# Nanobody mutations against a HicA family toxin

The target is a bacterial addiction module toxin of the HicA family.

Target sequence: MNTATKLLNAMRQNPNDWAMAKLLTVAKQHGIEVRSTGGSHHVFSHPSAKDPLSVPAHRPIKAIYIKRFVALIDQILE

Starting nanobody binder, numbered sequentially along the chain: QVQLQESGGGLVQAGDSLRLSCAASGRTDGLGIMGWFRQAPGKEREFVAASGRYKSSADSVKGRFTISRNNAKNTVYLQMNSLKPEDTAVYYCVASNWIYILNLDLAEKYDYWGQGTQVTVSS

Predicted starting complex, target first:
């Protein structure tokens, strides 16, 4: 089980206290492209996901965004 | 809003080395990817190398060209070793507000382009 898969599983179990760098590691594993919006947010997009997800870049990332990020991955895996 | 300035081009002999530099200025926050494309006379622009969350280079330059960045100076470098006449081209610095993309070689992903610096490799 690679690092990105371990990170995703950890996010599912506990969505608290995550930093953007960990989301970027998972995004790379799943072919999710990431764009900065003026440094304040990162926008995660993938052709198989209905809508891009905008996440504030500063740490710690609120748990609701981690839950939304996991849901984005689940859409892609369907 | 972002300006890219290339330097280090010139005329060299086959087998020589050159180091290209490109400094970004302006709104450089969020520049996640910097790199190089080149265009030889009569040819389409071609990807050379880029650096972001990962690095990639074209097969034609692999093992000969090395890309590096100094983030504090917003500067990207291209070390070109073992130069060949077919490396003759205008080299364009490129930069993007993308943080991670699947294919670094897609010209349309790059928001900002430099004016270019000429590299000429004679036999």
């Amino acid at each position: 089980m690679n690092t990105a898969t371990k990170l995703l599983n950890a996010m599912r179990q506990n969505p608290n206290d995550w930093a953007m760098a960990k989301l970027l590691t998972v995004a790379k594993q799943h072919g999710i492209e990431v764009r900065s919006t003026g440094g304040s947010h990162h926008v995660f997009s993938h052709p198989s996901a209905k809508d891009p997800l905008s996440v504030p870049a500063h740490r710690p990332i609120k748990a609701i965004y981690i839950k939304r990020f996991v849901a984005l991955i689940d859409q892609i895996l369907e | 809003q972002v300006q890219l300035q290339e330097s280090g081009g010139g005329l060299v002999q086959a087998g020589d080395s050159l180091r290209l530099s490109c400094a970004a200025s302006g709104r450089t926050d969020g520049l996640g990817i910097m790199g190089w494309f080149r265009q030889a006379p009569g040819k389409e622009r071609e990807f050379v190398a880029a650096s972001g969350r990962y690095k990639s280079s074209a097969d034609s330059v692999k093992g000969r060209f090395t890309i590096s960045r100094n983030n504090a100076k917003n500067t990207v470098y291209l070390q070109m070793n073992s130069l060949k006449p077919e490396d003759t081209a205008v080299y364009y610095c490129v930069a993007s507000n993308w943080i991670y993309i699947l294919n670094l070689d897609l010209a349309e992903k790059y928001d900002y382009w430099g004016q270019g610096t000429q590299v000429t490799v004679s036999s």

Nothing here comes from measurement: all structures and outcomes are computed predictions.

## The CDR3 and CDR1 loops

Is predicted binding to the target lower or higher after A107→R in the binder's CDR3?

Prediction: Higher. Neither the small alanine nor the long, positively charged arginine makes a steady contact with the target, so the contacts do not explain the gain. R107 is carried forward.

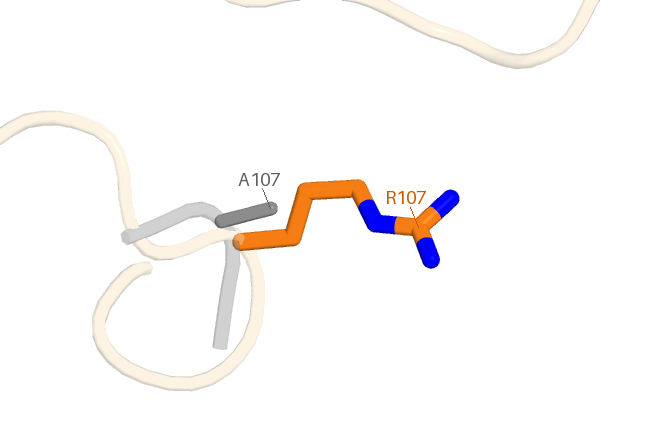
Binder A107→R, with no target residue near enough to draw; close-ups show the old side chain in gray, the new one in orange and target residues in blue. Here and below, any dashes link polar atoms that lie close in one sampled model; some don't hold up in repeat predictions, and the text doesn't count them.

In what direction, if any, would I101→L in CDR3 move predicted binding?

Prediction: Downward from the best design so far. Both side chains pack against target E33, and they are alike in size and hydrophobicity. Isoleucine, however, branches at the beta carbon, next to the backbone, while leucine branches one carbon farther out. That difference in shape may account for the loss, and I101 stays.

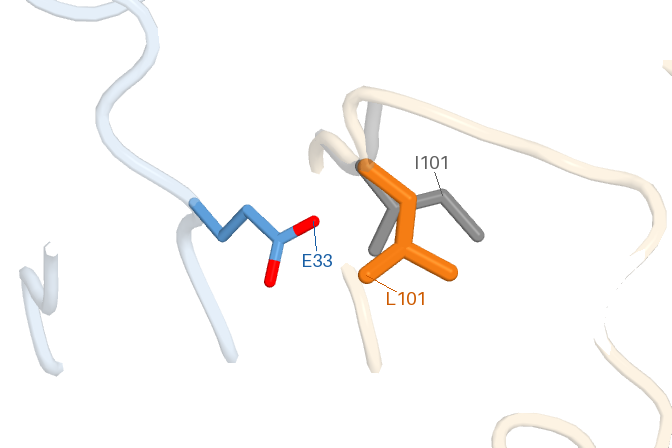
Binder I101→L beside target E33.

Does K109→S in CDR3 improve predicted binding?

Prediction: No, it makes binding much worse. Binder K109 forms a salt bridge with target E33, whereas the serine variant cannot be placed on the target with confidence. Serine is short and uncharged, so losing the charge pair is a likely cause. The mutation is dropped.

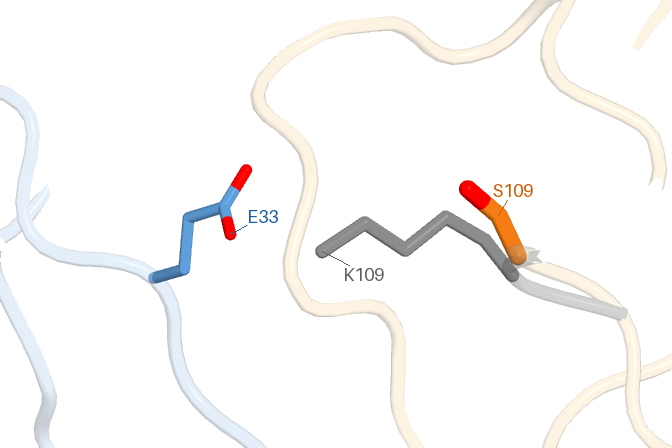
Binder K109→S with target E33, the variant overlaid on the earlier design's pose.

True or false: D29→G in CDR1 strengthens predicted binding.

Prediction: False; binding is essentially unchanged. Binder D29 only grazes G38 and G39 in a target loop, and glycine keeps a faint contact with G39. The acidic side chain appears to contribute little, but removing it brings no advantage, so D29 remains.

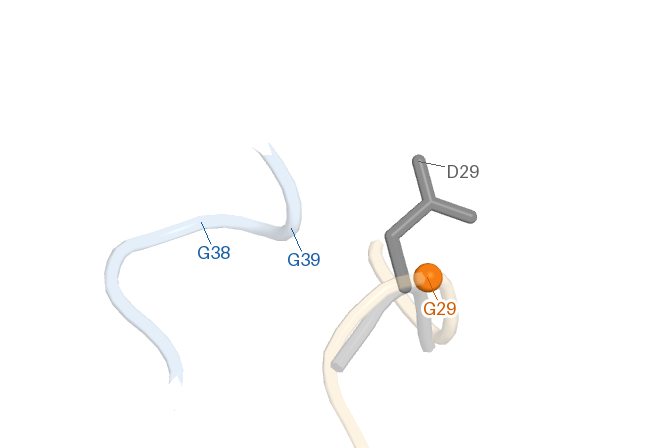
Binder D29→G near target G38 and G39.

## CDR3 around target E33

Is binding expected to be lower or higher after binder mutation I101→V?

Prediction: Higher. Valine packs against target E33 as isoleucine does, keeping the beta branch with one carbon fewer. Together with the leucine variant, this suggests that the position suits a compact, beta-branched residue. Such residues favor an extended backbone, which could help the neighboring binder residues lie along the target's strand. V101 joins R107 in the best design so far.

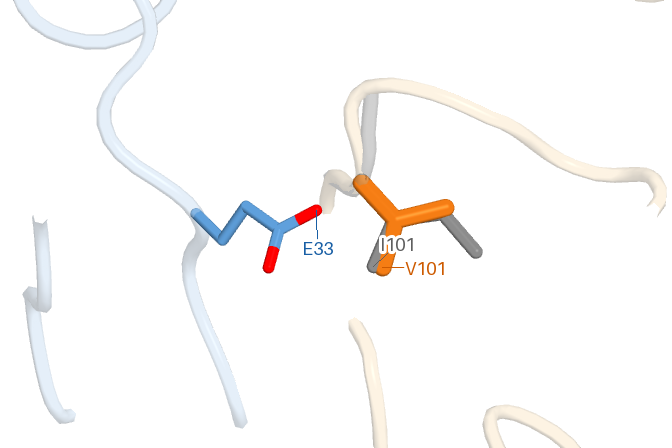
Binder I101→V next to target E33.

Which way, if at all, would L102→F in CDR3 move modelled binding?

Prediction: Sharply downward. Binder L102 rests against target G31 and E33 and makes a backbone hydrogen bond to E33. Phenylalanine keeps that bond and the G31 contact but no longer packs against E33. Its broad, rigid ring may be hard to accommodate where the target's loop enters the strand. L102 is retained.

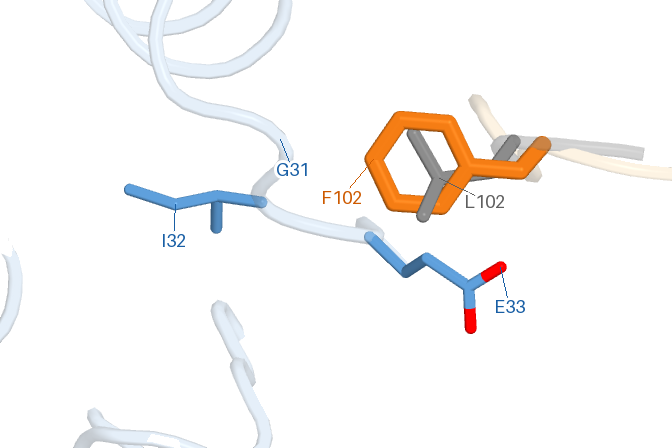
Binder L102→F with target G31, I32 and E33.

Does L102→K in the binder improve predicted binding?

Prediction: No, it's roughly neutral. Lysine preserves the backbone hydrogen bond to target E33 but gives up the packing against both G31 and E33, and it forms no salt bridge. Lost packing alone is therefore unlikely to explain the phenylalanine result; a flexible chain may simply move aside where a ring cannot. The best design so far keeps leucine.

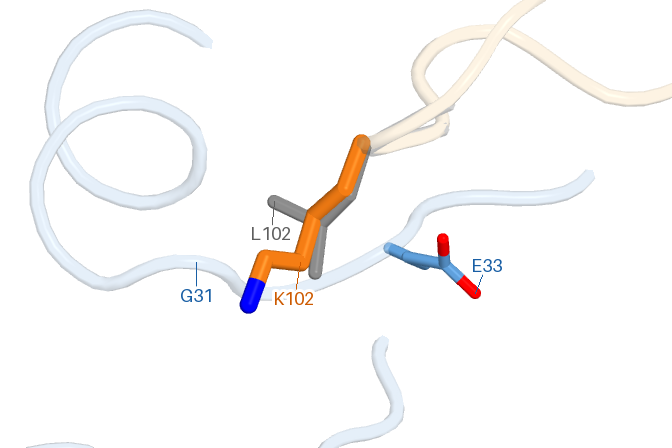
Binder L102→K near target G31 and E33.

True or false: binder mutation K109→L is expected to strengthen binding.

Prediction: False; binding gets much weaker. As with serine, the model finds no reliable arrangement of the complex. Leucine restores some of lysine's hydrocarbon bulk but cannot form the salt bridge with target E33. With a polar and a hydrophobic replacement both faring poorly, the positive charge is probably what matters, and K109 stays.

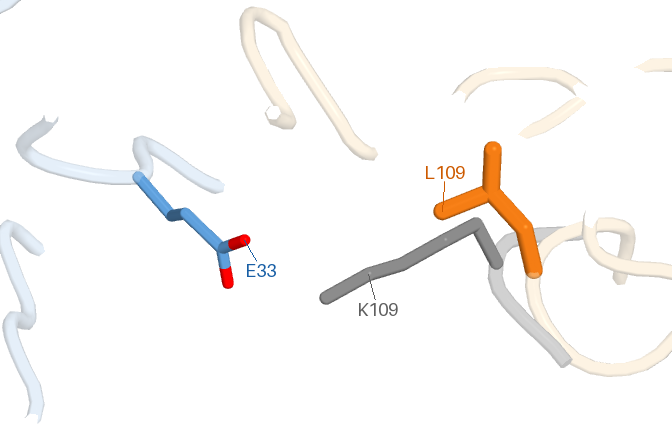
Binder K109→L with target E33.

## CDR1 and CDR3 along the target's strand and loops

Is computed binding lower or higher after G30→R in CDR1?

Prediction: Much lower. Binder G30 only brushes target S36 and G39, whereas arginine packs against S36, G38 and G39. Elsewhere, though, binder I99 loses contact with target L24 and R35. The added bulk seems to shift CDR3 from its seat, trading central contacts for peripheral ones. The variant is set aside.

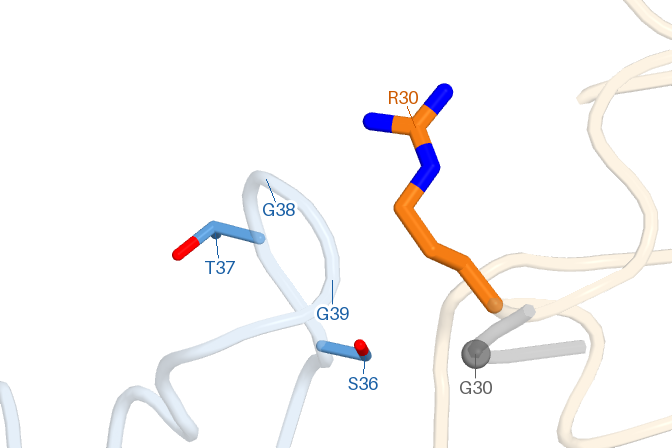
Binder G30→R beside target S36, T37, G38 and G39.

In what direction, if any, would V101→P in the binder move predicted binding?

Prediction: Steeply downward. Valine packs against target E33, while the proline variant has no trustworthy pose from which to read contacts. Proline restricts the backbone and lacks an amide hydrogen. It plausibly distorts the stretch between binder Y100 and L102, both of which hydrogen-bond to the target through their backbones. V101 is kept.

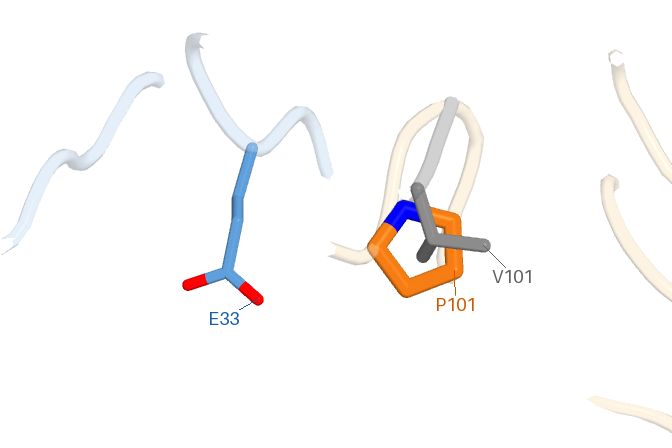
Binder V101→P next to target E33.

Does G30→Q in CDR1 improve modelled binding?

Prediction: No, it makes binding worse. Glutamine turns glycine's light touch on target G39 into packing, but binder I99 again loses target R35. This is a milder version of the arginine result, with a smaller, uncharged side chain. Both variants suggest that there is little room here, or that the loop needs glycine's backbone freedom. G30 stays.

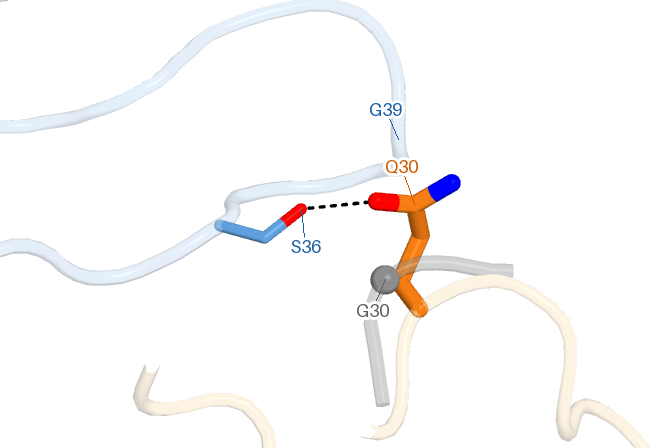
Binder G30→Q near target S36 and G39.

True or false: W98→Y in CDR3 strengthens predicted binding.

Prediction: False; binding gets far weaker. The two fused rings of binder W98 span target E33, V34 and R35, while tyrosine's single ring keeps only R35. The losses spread, as binder I99 leaves target L24 and R35 and binder L102 stops packing against target E33. Tryptophan's broad face appears to steady the whole segment on the strand, and it is retained.

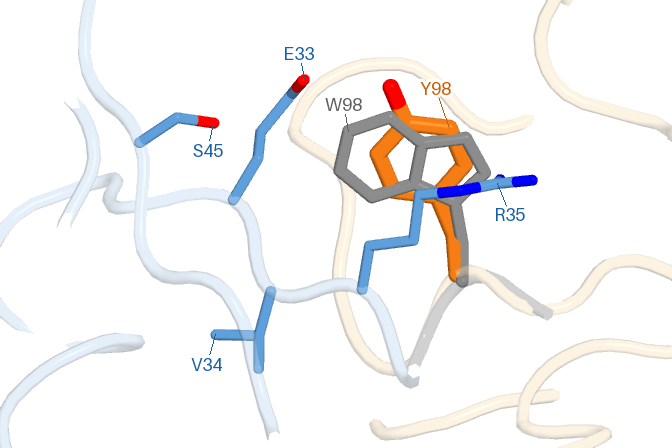
Binder W98→Y with target E33, V34, R35 and S45.

Is predicted binding lower or higher after I99→T in CDR3?

Prediction: Far lower. Binder I99 packs against target L24, V34, R35, S36 and H42, and its backbone hydrogen-bonds to that of V34. With threonine, the binder's position on the target becomes uncertain. Threonine is also beta-branched, but smaller and polar, so it probably fills this partly hydrophobic site poorly and brings a hydroxyl that is costly to bury. I99 remains.

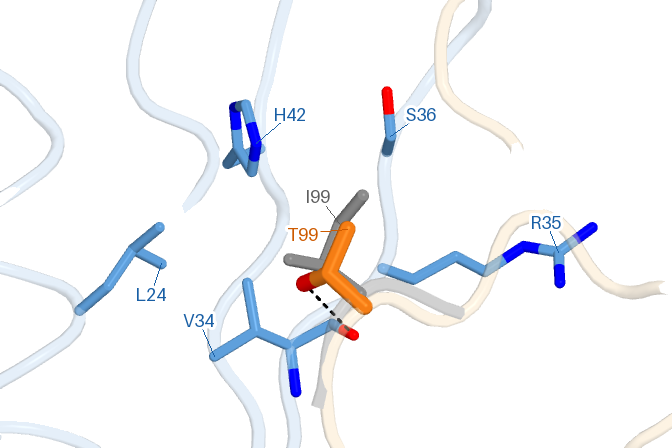
Binder I99→T among target L24, V34, R35, S36 and H42.

In what direction, if any, would binder mutation L102→V move computed binding?

Prediction: Upward. Valine keeps leucine's packing against target G31 and E33, along with the backbone hydrogen bond to E33, so no new contact explains the gain. Given the large loss with phenylalanine and the neutral result with lysine, a compact, beta-branched residue may fit most easily while supporting an extended backbone. V102 is carried forward with R107 and V101.

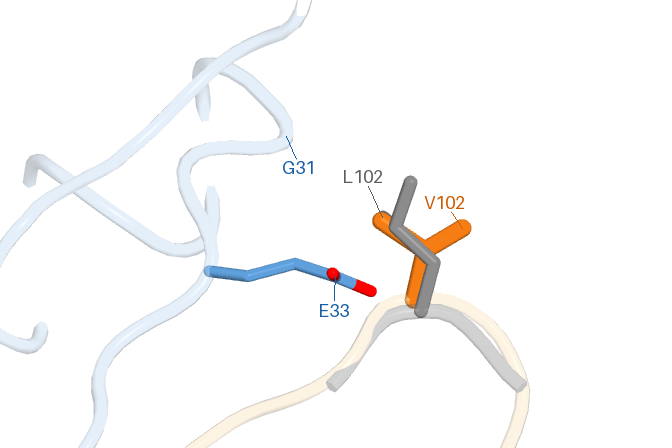
Binder L102→V beside target G31 and E33.

## CDR2 and CDR3 at the target helix

Does R53→L in CDR2 improve predicted binding?

Prediction: Yes. Both arginine and leucine pack against L24 in the target's helix. Leucine offers a wholly hydrophobic partner for that residue and removes a positive charge from the neighborhood of target K28, and either effect could contribute. L53 becomes part of the best design so far.

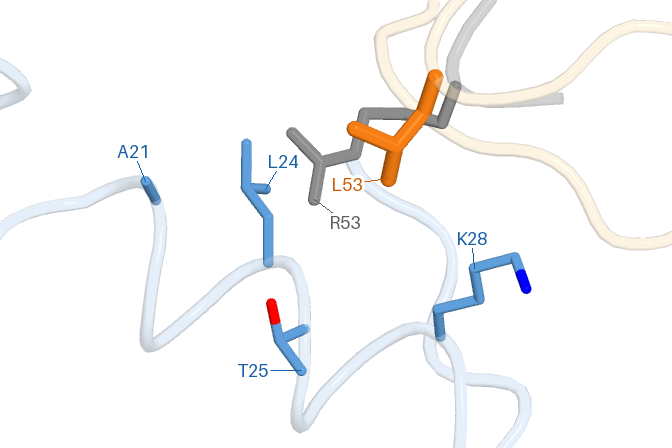
Binder R53→L with target A21, L24, T25 and K28.

True or false: L53→M in the binder is expected to strengthen binding.

Prediction: False; binding is essentially unchanged. Methionine keeps the contact with target L24 and also reaches K28, but the extra contact brings no clear benefit. The position seems to need an uncharged, hydrophobic side chain more than a particular shape. L53 stays.

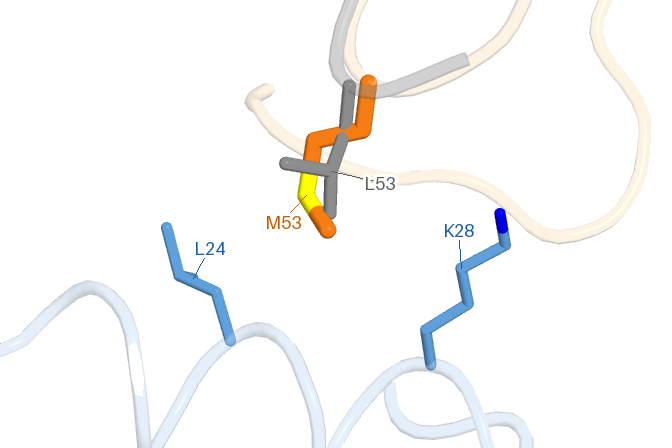
Binder L53→M beside target L24 and K28.

Is modelled binding lower or higher after Y100→F in CDR3?

Prediction: Neither; essentially the same. Both rings pack against target K28, G31, I32 and V34, and both residues keep the backbone hydrogen bond with V34. The ring and backbone apparently do the work, with little help from tyrosine's hydroxyl. Y100 is kept.

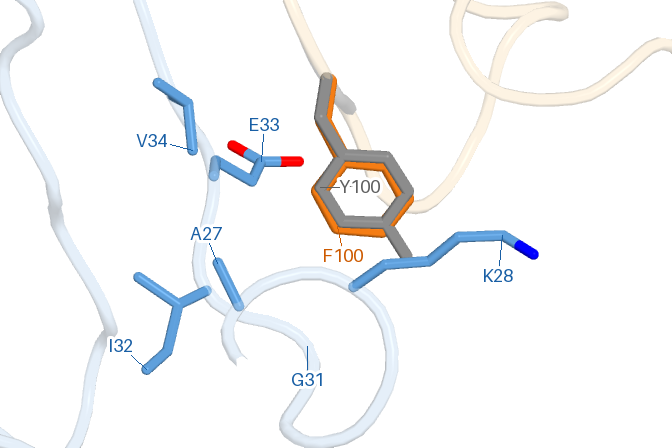
Binder Y100→F among target A27, K28, G31, I32, E33 and V34.

## The whole interface

The best design overall combines R53→L, I101→V, L102→V and A107→R. Its interface is modelled with confidence, and it is predicted to bind far better than the starting nanobody.

Final sequence: QVQLQESGGGLVQAGDSLRLSCAASGRTDGLGIMGWFRQAPGKEREFVAASGLYKSSADSVKGRFTISRNNAKNTVYLQMNSLKPEDTAVYYCVASNWIYVVNLDLREKYDYWGQGTQVTVSS

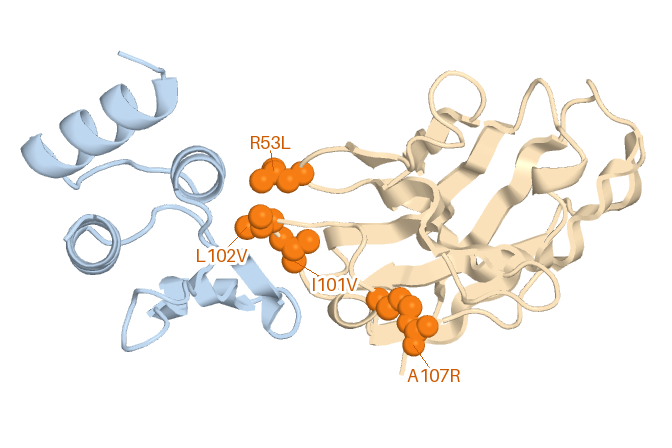
The final complex, with the target in pale blue, the binder in pale orange and the side chains that differ from the start as orange spheres.

The predictions favor a CDR3 that lies along the target strand from E33 to S36. Backbone hydrogen bonds join binder N97 to target S36, I99 and Y100 to target V34, and V102 to target E33. This segment does best with tryptophan at 98, hydrophobic isoleucine at 99, an aromatic ring at 100 and compact valines at 101 and 102.

Around it, the predictions favor lysine at binder position 109 for the salt bridge with target E33, and leucine or methionine at 53 against target L24. Binder D111 pairs with target R35 and binder Y54 packs against target K28, though neither is varied here. Arginine at 107 is favored for reasons the contacts do not reveal.

The predictions argue against removing the charge at binder position 109, shrinking the ring at 98, making 99 polar, or placing leucine or proline at 101 or phenylalanine at 102. They also favor keeping glycine at 30, where longer side chains gain contacts with the target's loop but loosen the packing of binder I99.